Target, a helix-turn-helix transcriptional regulator from Prevotella (possibly a single domain): MSRNENRKQIGKLLSHKREEKGITIEQLAIKTGLSETNLKRIEEGRYNIGVDMLMNIINALETKILLV

Starting antibody Fv: VH: EVQLVQSGAEVKKPGESLKISCKGSGYTFTSYAVSWVRQMPGKGLEWMGFIHSGLDVINYAPSFQGQVTISADKSISTAYLQWSSLKASDTAMYYCARGGRLGGQYTMTSWGQGTLVTVSS VL: DIQMTQSPSSLSASVGDRVTITCRASQSIFDELAWYQQKPGKAPKLLIYAASSLQSGVPSRFSGSGSGTDFTLTISSLQPEDFATYYCQQEIIVPSTFGQGTKVEIK

The site centers on target residues E26 to R41, two helical stretches joined by the G33–S35 loop, with Y47 and M53 nearby. Binder residues are prefixed H: (heavy) or L: (light) and numbered sequentially along each chain; target residues have no prefix. All structures and binding effects here are computed, not measured. Each step modifies the parent, the best design so far.

## Step 1

H:Y106L and L:I92V alter both CDR3 loops. H:Y106 packs against G33 and L34 and hydrogen-bonds to their backbone, while L:I92 pairs backbones with S35 and touches N38. Carrying both changes, the binder is predicted to be greatly impaired. No reliable pose emerges; losing the tyrosine's ring and hydroxyl is a plausible cause.

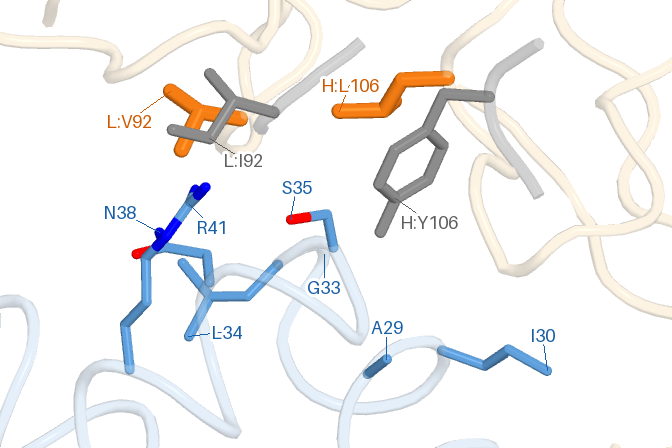
L:I92V and H:Y106L near G33, L34, S35 and N38, with old side chains gray, new ones orange and target residues blue. Here and below, any dashes link polar atoms that lie close in one sampled model; the text counts only contacts that most of the models share.

## Step 2

H:R101K, H:Q105N, H:Y106A and L:I92V shorten the same two residues, along with the salt-bridge partner of E26 (H:R101) and a contact with I30 (H:Q105). Binding-wise, the variant is predicted to be far worse. Its placement is uncertain, so no single change can be blamed.

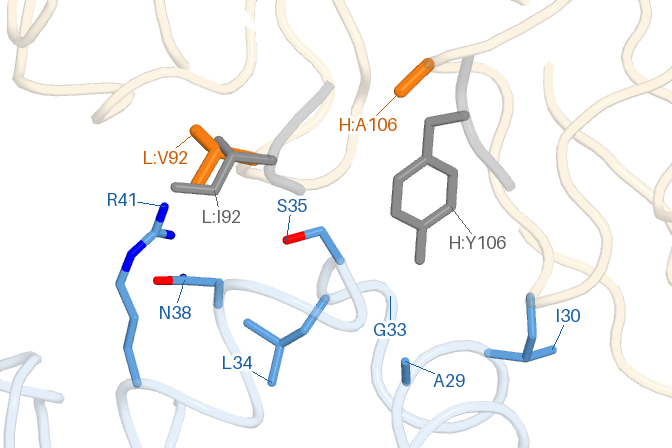
H:Y106A and L:I92V overlaid on the parent's pose, near G33, L34, S35 and N38.

## Step 3

H:R101S and H:Q105I replace the contacts with E26 and I30. They come with L:E32D, at a residue engaging S35, T37 and R41, and L:V94A, at one lying against G33. With these in place, the binder is expected to underperform the parent. The pose is unresolved, although serine cannot form the salt bridge to E26.

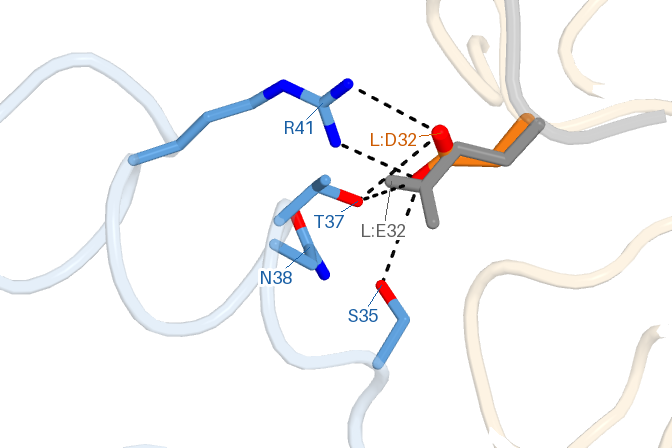
L:E32D beside S35, T37, N38 and R41.

## Step 4

H:A33P changes a CDR-H1 residue without stable target contact, and L:E91I one that only grazes S35. The pair helps predicted binding and is carried forward. H:P33 now rests against I30, while L:I91 remains marginal. In CDR-H3, H:G103 and H:G104 gain backbone hydrogen bonds to T37 and E36, and H:Y106 shifts from G33 toward I30 and E36. Proline may improve the nonpolar fit around I30, but neither change is tested alone.

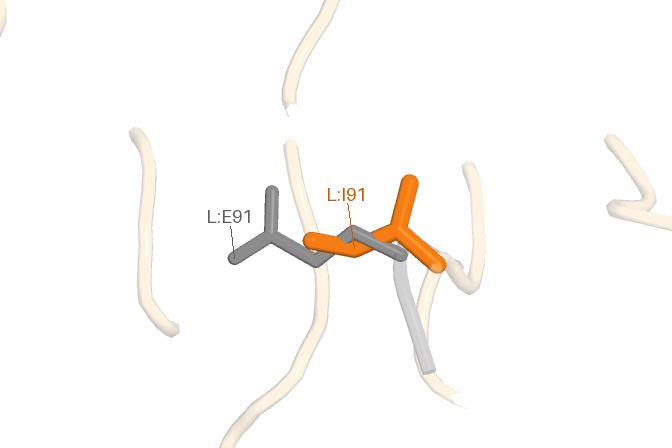
L:E91I, with no target residue close enough to draw.

## Step 5

H:G103F, H:G104Y, H:Y106G and L:V94L affect the glycines bonded to E36 and T37, the tyrosine on I30 and E36, and the valine on G33. In this binder, they sharply reduce predicted binding. No dependable pose results. Aromatic rings may crowd a close backbone approach, and the tyrosine's contacts are forfeited as well.

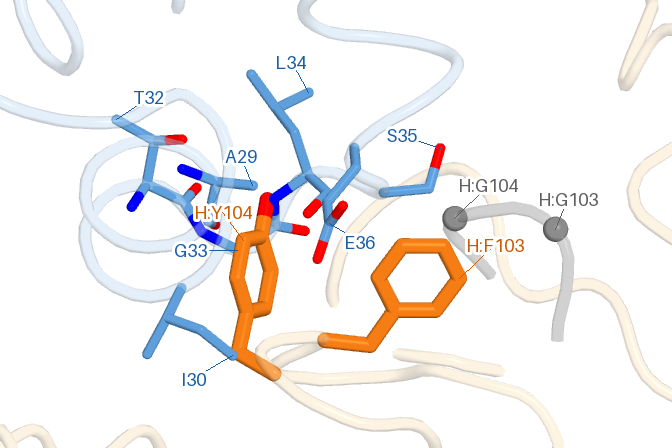
H:G104Y and H:G103F overlaid on the parent's pose, near I30, S35 and E36.

## Step 6

L:E32D, L:I93Q, L:V94A and L:S96M arrive together. In the parent, L:E32 bonds to S35 and R41, L:I93 packs against L34 and M53, L:V94 meets G33, and L:S96 has no stable contact. The computed effect is a probable improvement, and all four are carried forward.

L:D32 keeps both bonds and adds T37, and L:A94 retains the backbone hydrogen bond to G33. L:Q93 and L:M96 touch only lightly, and CDR-H3 trades its glycines' bonds to E36 and T37 for contacts with A29, I30 and G33. These contacts do not clearly explain the gain.

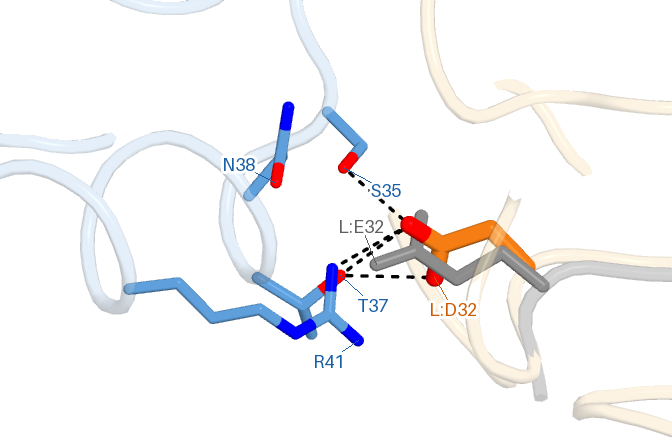
L:E32D next to S35, T37, N38 and R41.

## Step 7

L:D31V removes a CDR-L1 salt bridge to R41. Carrying it, the binder is about unchanged in predicted binding, and the parent stays. Valine only brushes R41. The bridge seems dispensable, perhaps because L:D32 still pairs with that arginine.

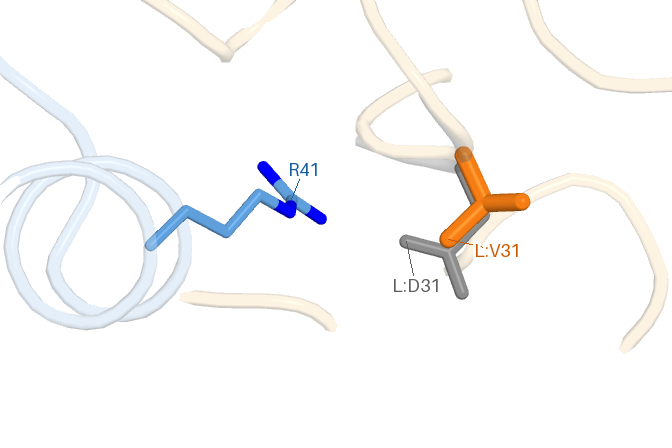
L:D31V beside R41.

## Step 8

H:P33R and H:Y106N replace residues that pack against I30, the tyrosine also spanning G33–S35. L:Q93M and L:A94G alter a light contact near M53 and the residue on G33. Binding-wise, the variant is predicted to be severely impaired. L:M93 packs against M53, but H:R33 and H:N106 make only glancing contacts, H:F50 leaves I30, and L:G94 keeps just its backbone bond. Lost packing around I30 and G33 probably outweighs the gain.

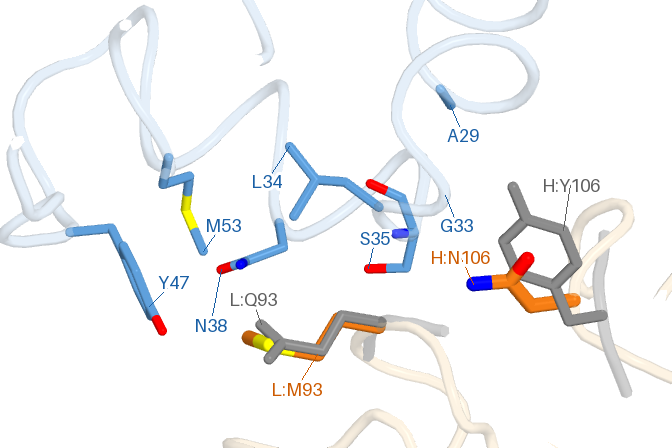
H:Y106N and L:Q93M near G33, L34, S35 and M53.

## Step 9

L:D32E restores the original glutamate where aspartate bonds to S35, T37 and R41. With it in place, the binder is predicted to outperform the parent and replaces it. The local partners are the same, but H:G104 and H:Y106 regain hydrogen bonds to E36, while the tyrosine leaves A29 and G33. The longer side chain may let CDR-H3 seat better. This also suggests that the step 6 gain came from the other changes.

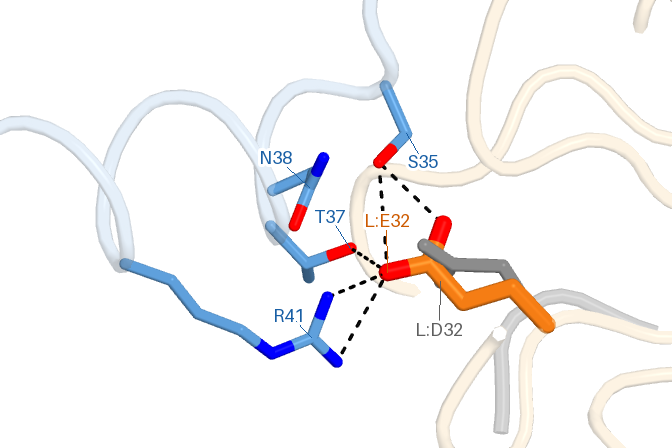
L:D32E beside S35, T37, N38 and R41.

## Step 10

H:F50Y and H:L55M alter the CDR-H2 packing around I30. H:R101Y removes salt bridges to E26 and E36, and L:E32Y the one to R41. The set is predicted to hurt binding badly. The model cannot place the binder reliably, plausibly because both chains lose charge pairing.

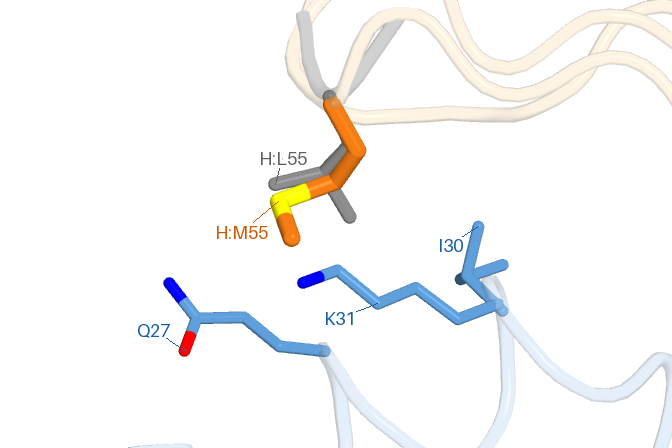
H:L55M overlaid on the parent's pose, near Q27, I30 and K31.

## Step 11

H:Y106M replaces the tyrosine that packs against I30 and E36 and hydrogen-bonds to the latter. In this binder, it reduces predicted binding. Methionine makes no lasting contact, and H:P33, H:F50 and H:R101 also lose packing. A flexible nonpolar chain apparently cannot stand in for the ring and hydroxyl, which fits the other replacements tried here.

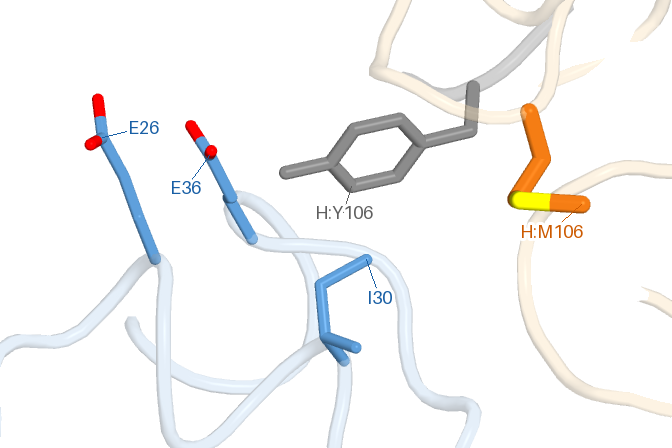
H:Y106M near E26, I30 and E36.

## Step 12

H:S31F and L:Q93N change residues that lightly touch E26 and the L34/M53 area, respectively. L:E32Y and L:A94S change the partners of R41 and G33. The computed effect is a probable large impairment. No pose is trustworthy; the missing carboxylate at L:32, shared with step 10, is a likely contributor.

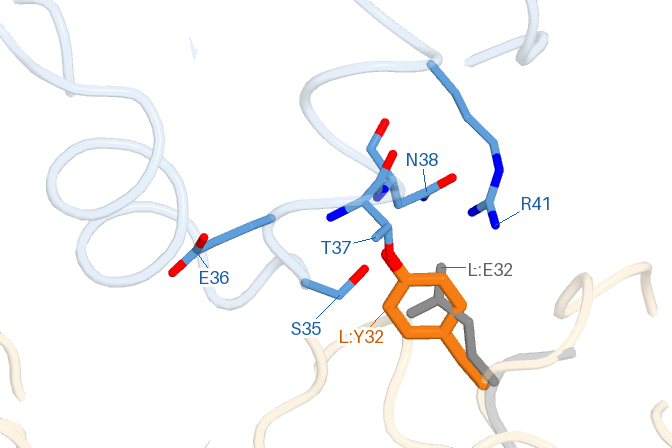
L:E32Y overlaid on the parent's pose, near S35, T37 and R41.

## Step 13

H:P33W and H:G104T enlarge the proline on I30 and the glycine whose backbone bonds to E36. Carrying both, the binder is predicted to be heavily impaired. Neither new residue holds a contact, H:F50 loses I30 and G33, and H:Y106 moves toward the A29 and L34 backbone. Added bulk at either position may disturb the fit.

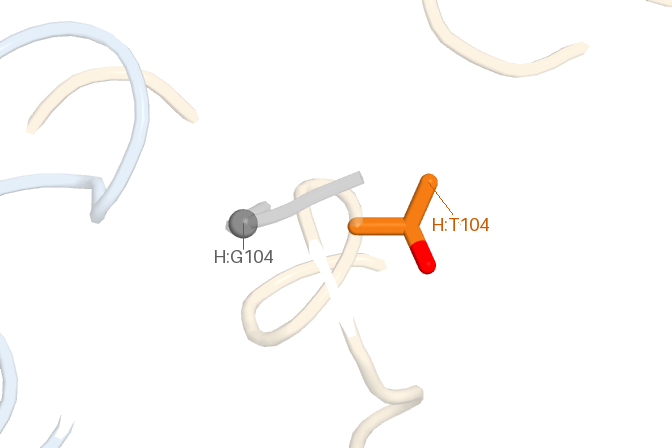
H:G104T, with the parent overlaid on the new pose and no target residue close enough to draw.

## Step 14

H:P33V, H:R101N and H:Y106Q replace the heavy-chain contacts with E26, I30 and E36, while L:Q93V changes a loosely touching residue. Binding-wise, the variant is expected to be much worse. All three heavy-chain positions disengage. L:V93 packs against L34 and H:Q105 bonds to E26, but these gains appear too small to compensate.

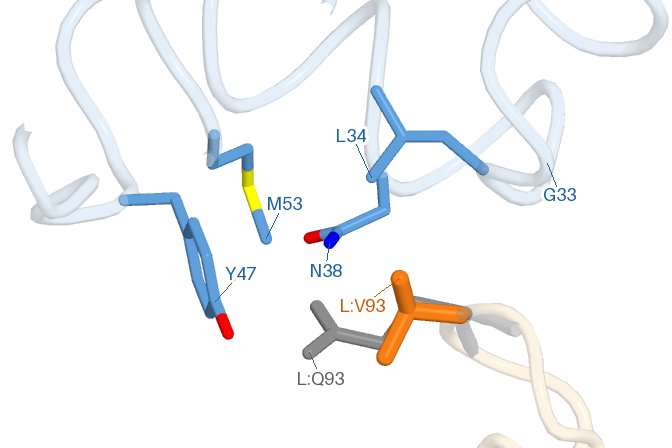
L:Q93V near G33, L34, N38, Y47 and M53.

## Step 15

H:R101S removes the arginine bridging E26 and E36, and L:I92A trims the side chain against N38. With both in place, the binder is predicted to fall far below the parent. L:A92 keeps its backbone bond to S35 and adds one to N38, whereas H:S101 makes no stable contact and H:G104 and H:Y106 release E36. The lost arginine is the likelier cause, though it is not isolated.

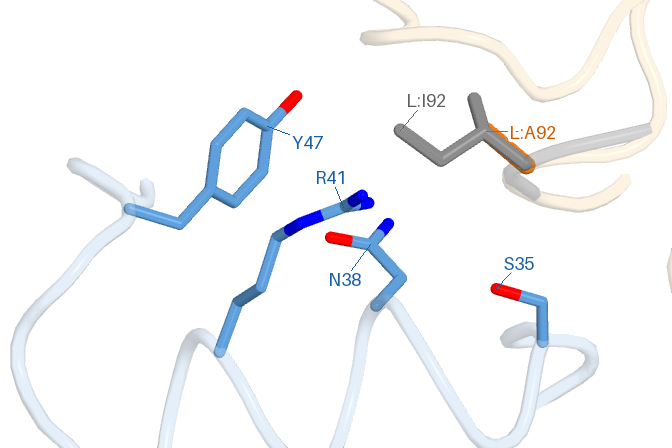
L:I92A near S35, N38, R41 and Y47.

## Step 16

H:L55S shrinks the leucine on Q27 and I30. L:I92Y, L:Q93I and L:M96H alter the CDR-L3 residues facing G33–S35 and N38. The set is predicted to hurt binding greatly. Without a reliable pose, lost packing on I30 cannot be distinguished from crowding along the target loop.

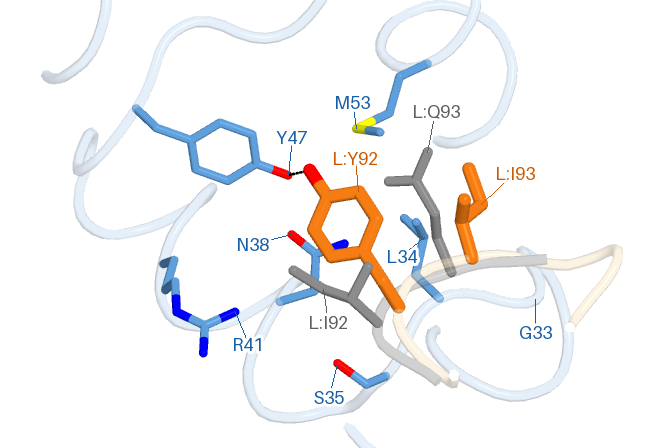
L:I92Y and L:Q93I near L34, S35, N38, Y47 and M53.

## Step 17

L:E32K reverses the charge of the residue bonded to S35, T37 and R41. In this binder, it drastically reduces predicted binding. No well-defined pose remains. Lysine probably repels R41, and it cannot accept hydrogen bonds from the two hydroxyls as either acidic residue can.

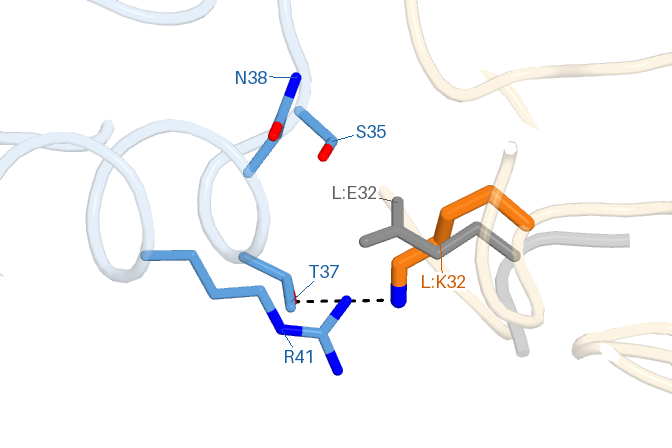
L:E32K beside S35, T37, N38 and R41.

## Step 18

L:S28V and L:I91V change residues grazing Y47 and S35, respectively. L:F30L replaces the ring against R41 and Y47, and L:I92L the residue on S35 and N38. The computed effect is a probable impairment. Contacts persist, and L:V28 and L:L92 even add some with Y47, so they do not explain the loss. Leucine may suit R41 and Y47 less well than an aromatic face does.

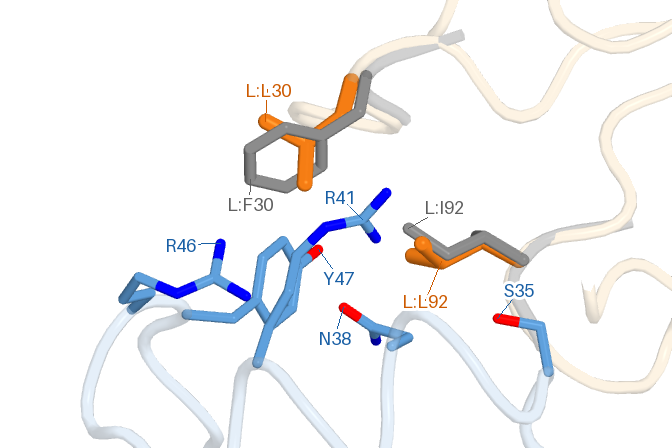
L:I92L and L:F30L near S35, N38, R41 and Y47.

## What the target favors

The best design comes from step 9 and carries H:A33P, L:E91I, L:I93Q, L:V94A and L:S96M. It is predicted to bind far better than the start, with a confidently modelled interface.

Its sequence: VH: EVQLVQSGAEVKKPGESLKISCKGSGYTFTSYPVSWVRQMPGKGLEWMGFIHSGLDVINYAPSFQGQVTISADKSISTAYLQWSSLKASDTAMYYCARGGRLGGQYTMTSWGQGTLVTVSS VL: DIQMTQSPSSLSASVGDRVTITCRASQSIFDELAWYQQKPGKAPKLLIYAASSLQSGVPSRFSGSGSGTDFTLTISSLQPEDFATYYCQQIIQAPMTFGQGTKVEIK

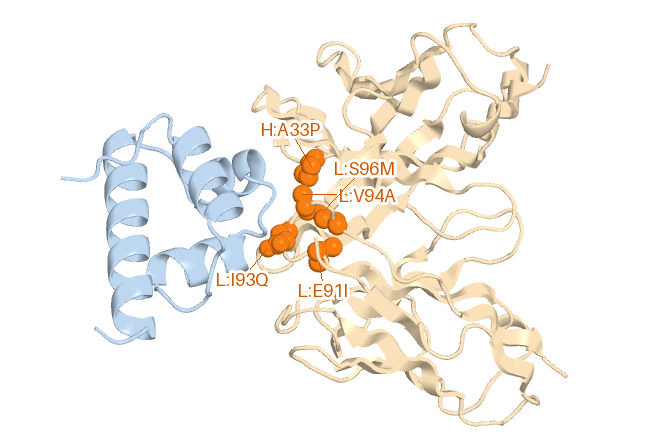
The final complex, with the target pale blue, the binder pale orange and side chains that differ from the start as orange spheres.

The predictions favor nonpolar packing around I30, supplied by H:P33, H:F50, H:H52, H:L55, H:V57 and H:Y106, with complementary charges on either side. H:R101 pairs with E26 and E36, and an acid at L:32, preferably glutamate, engages S35, T37 and R41. The neighboring acid at L:31 appears optional. Backbone hydrogen bonds join L:A94 to G33, L:I92 to S35 and H:G104 to E36, while L:F30 covers R41 and Y47.

Single changes argue most directly for keeping tyrosine at H:106 and avoiding a positive charge at L:32. Combined changes also argue, less conclusively, against replacing H:R101, adding bulk at H:33 or H:104, and stripping packing from I30.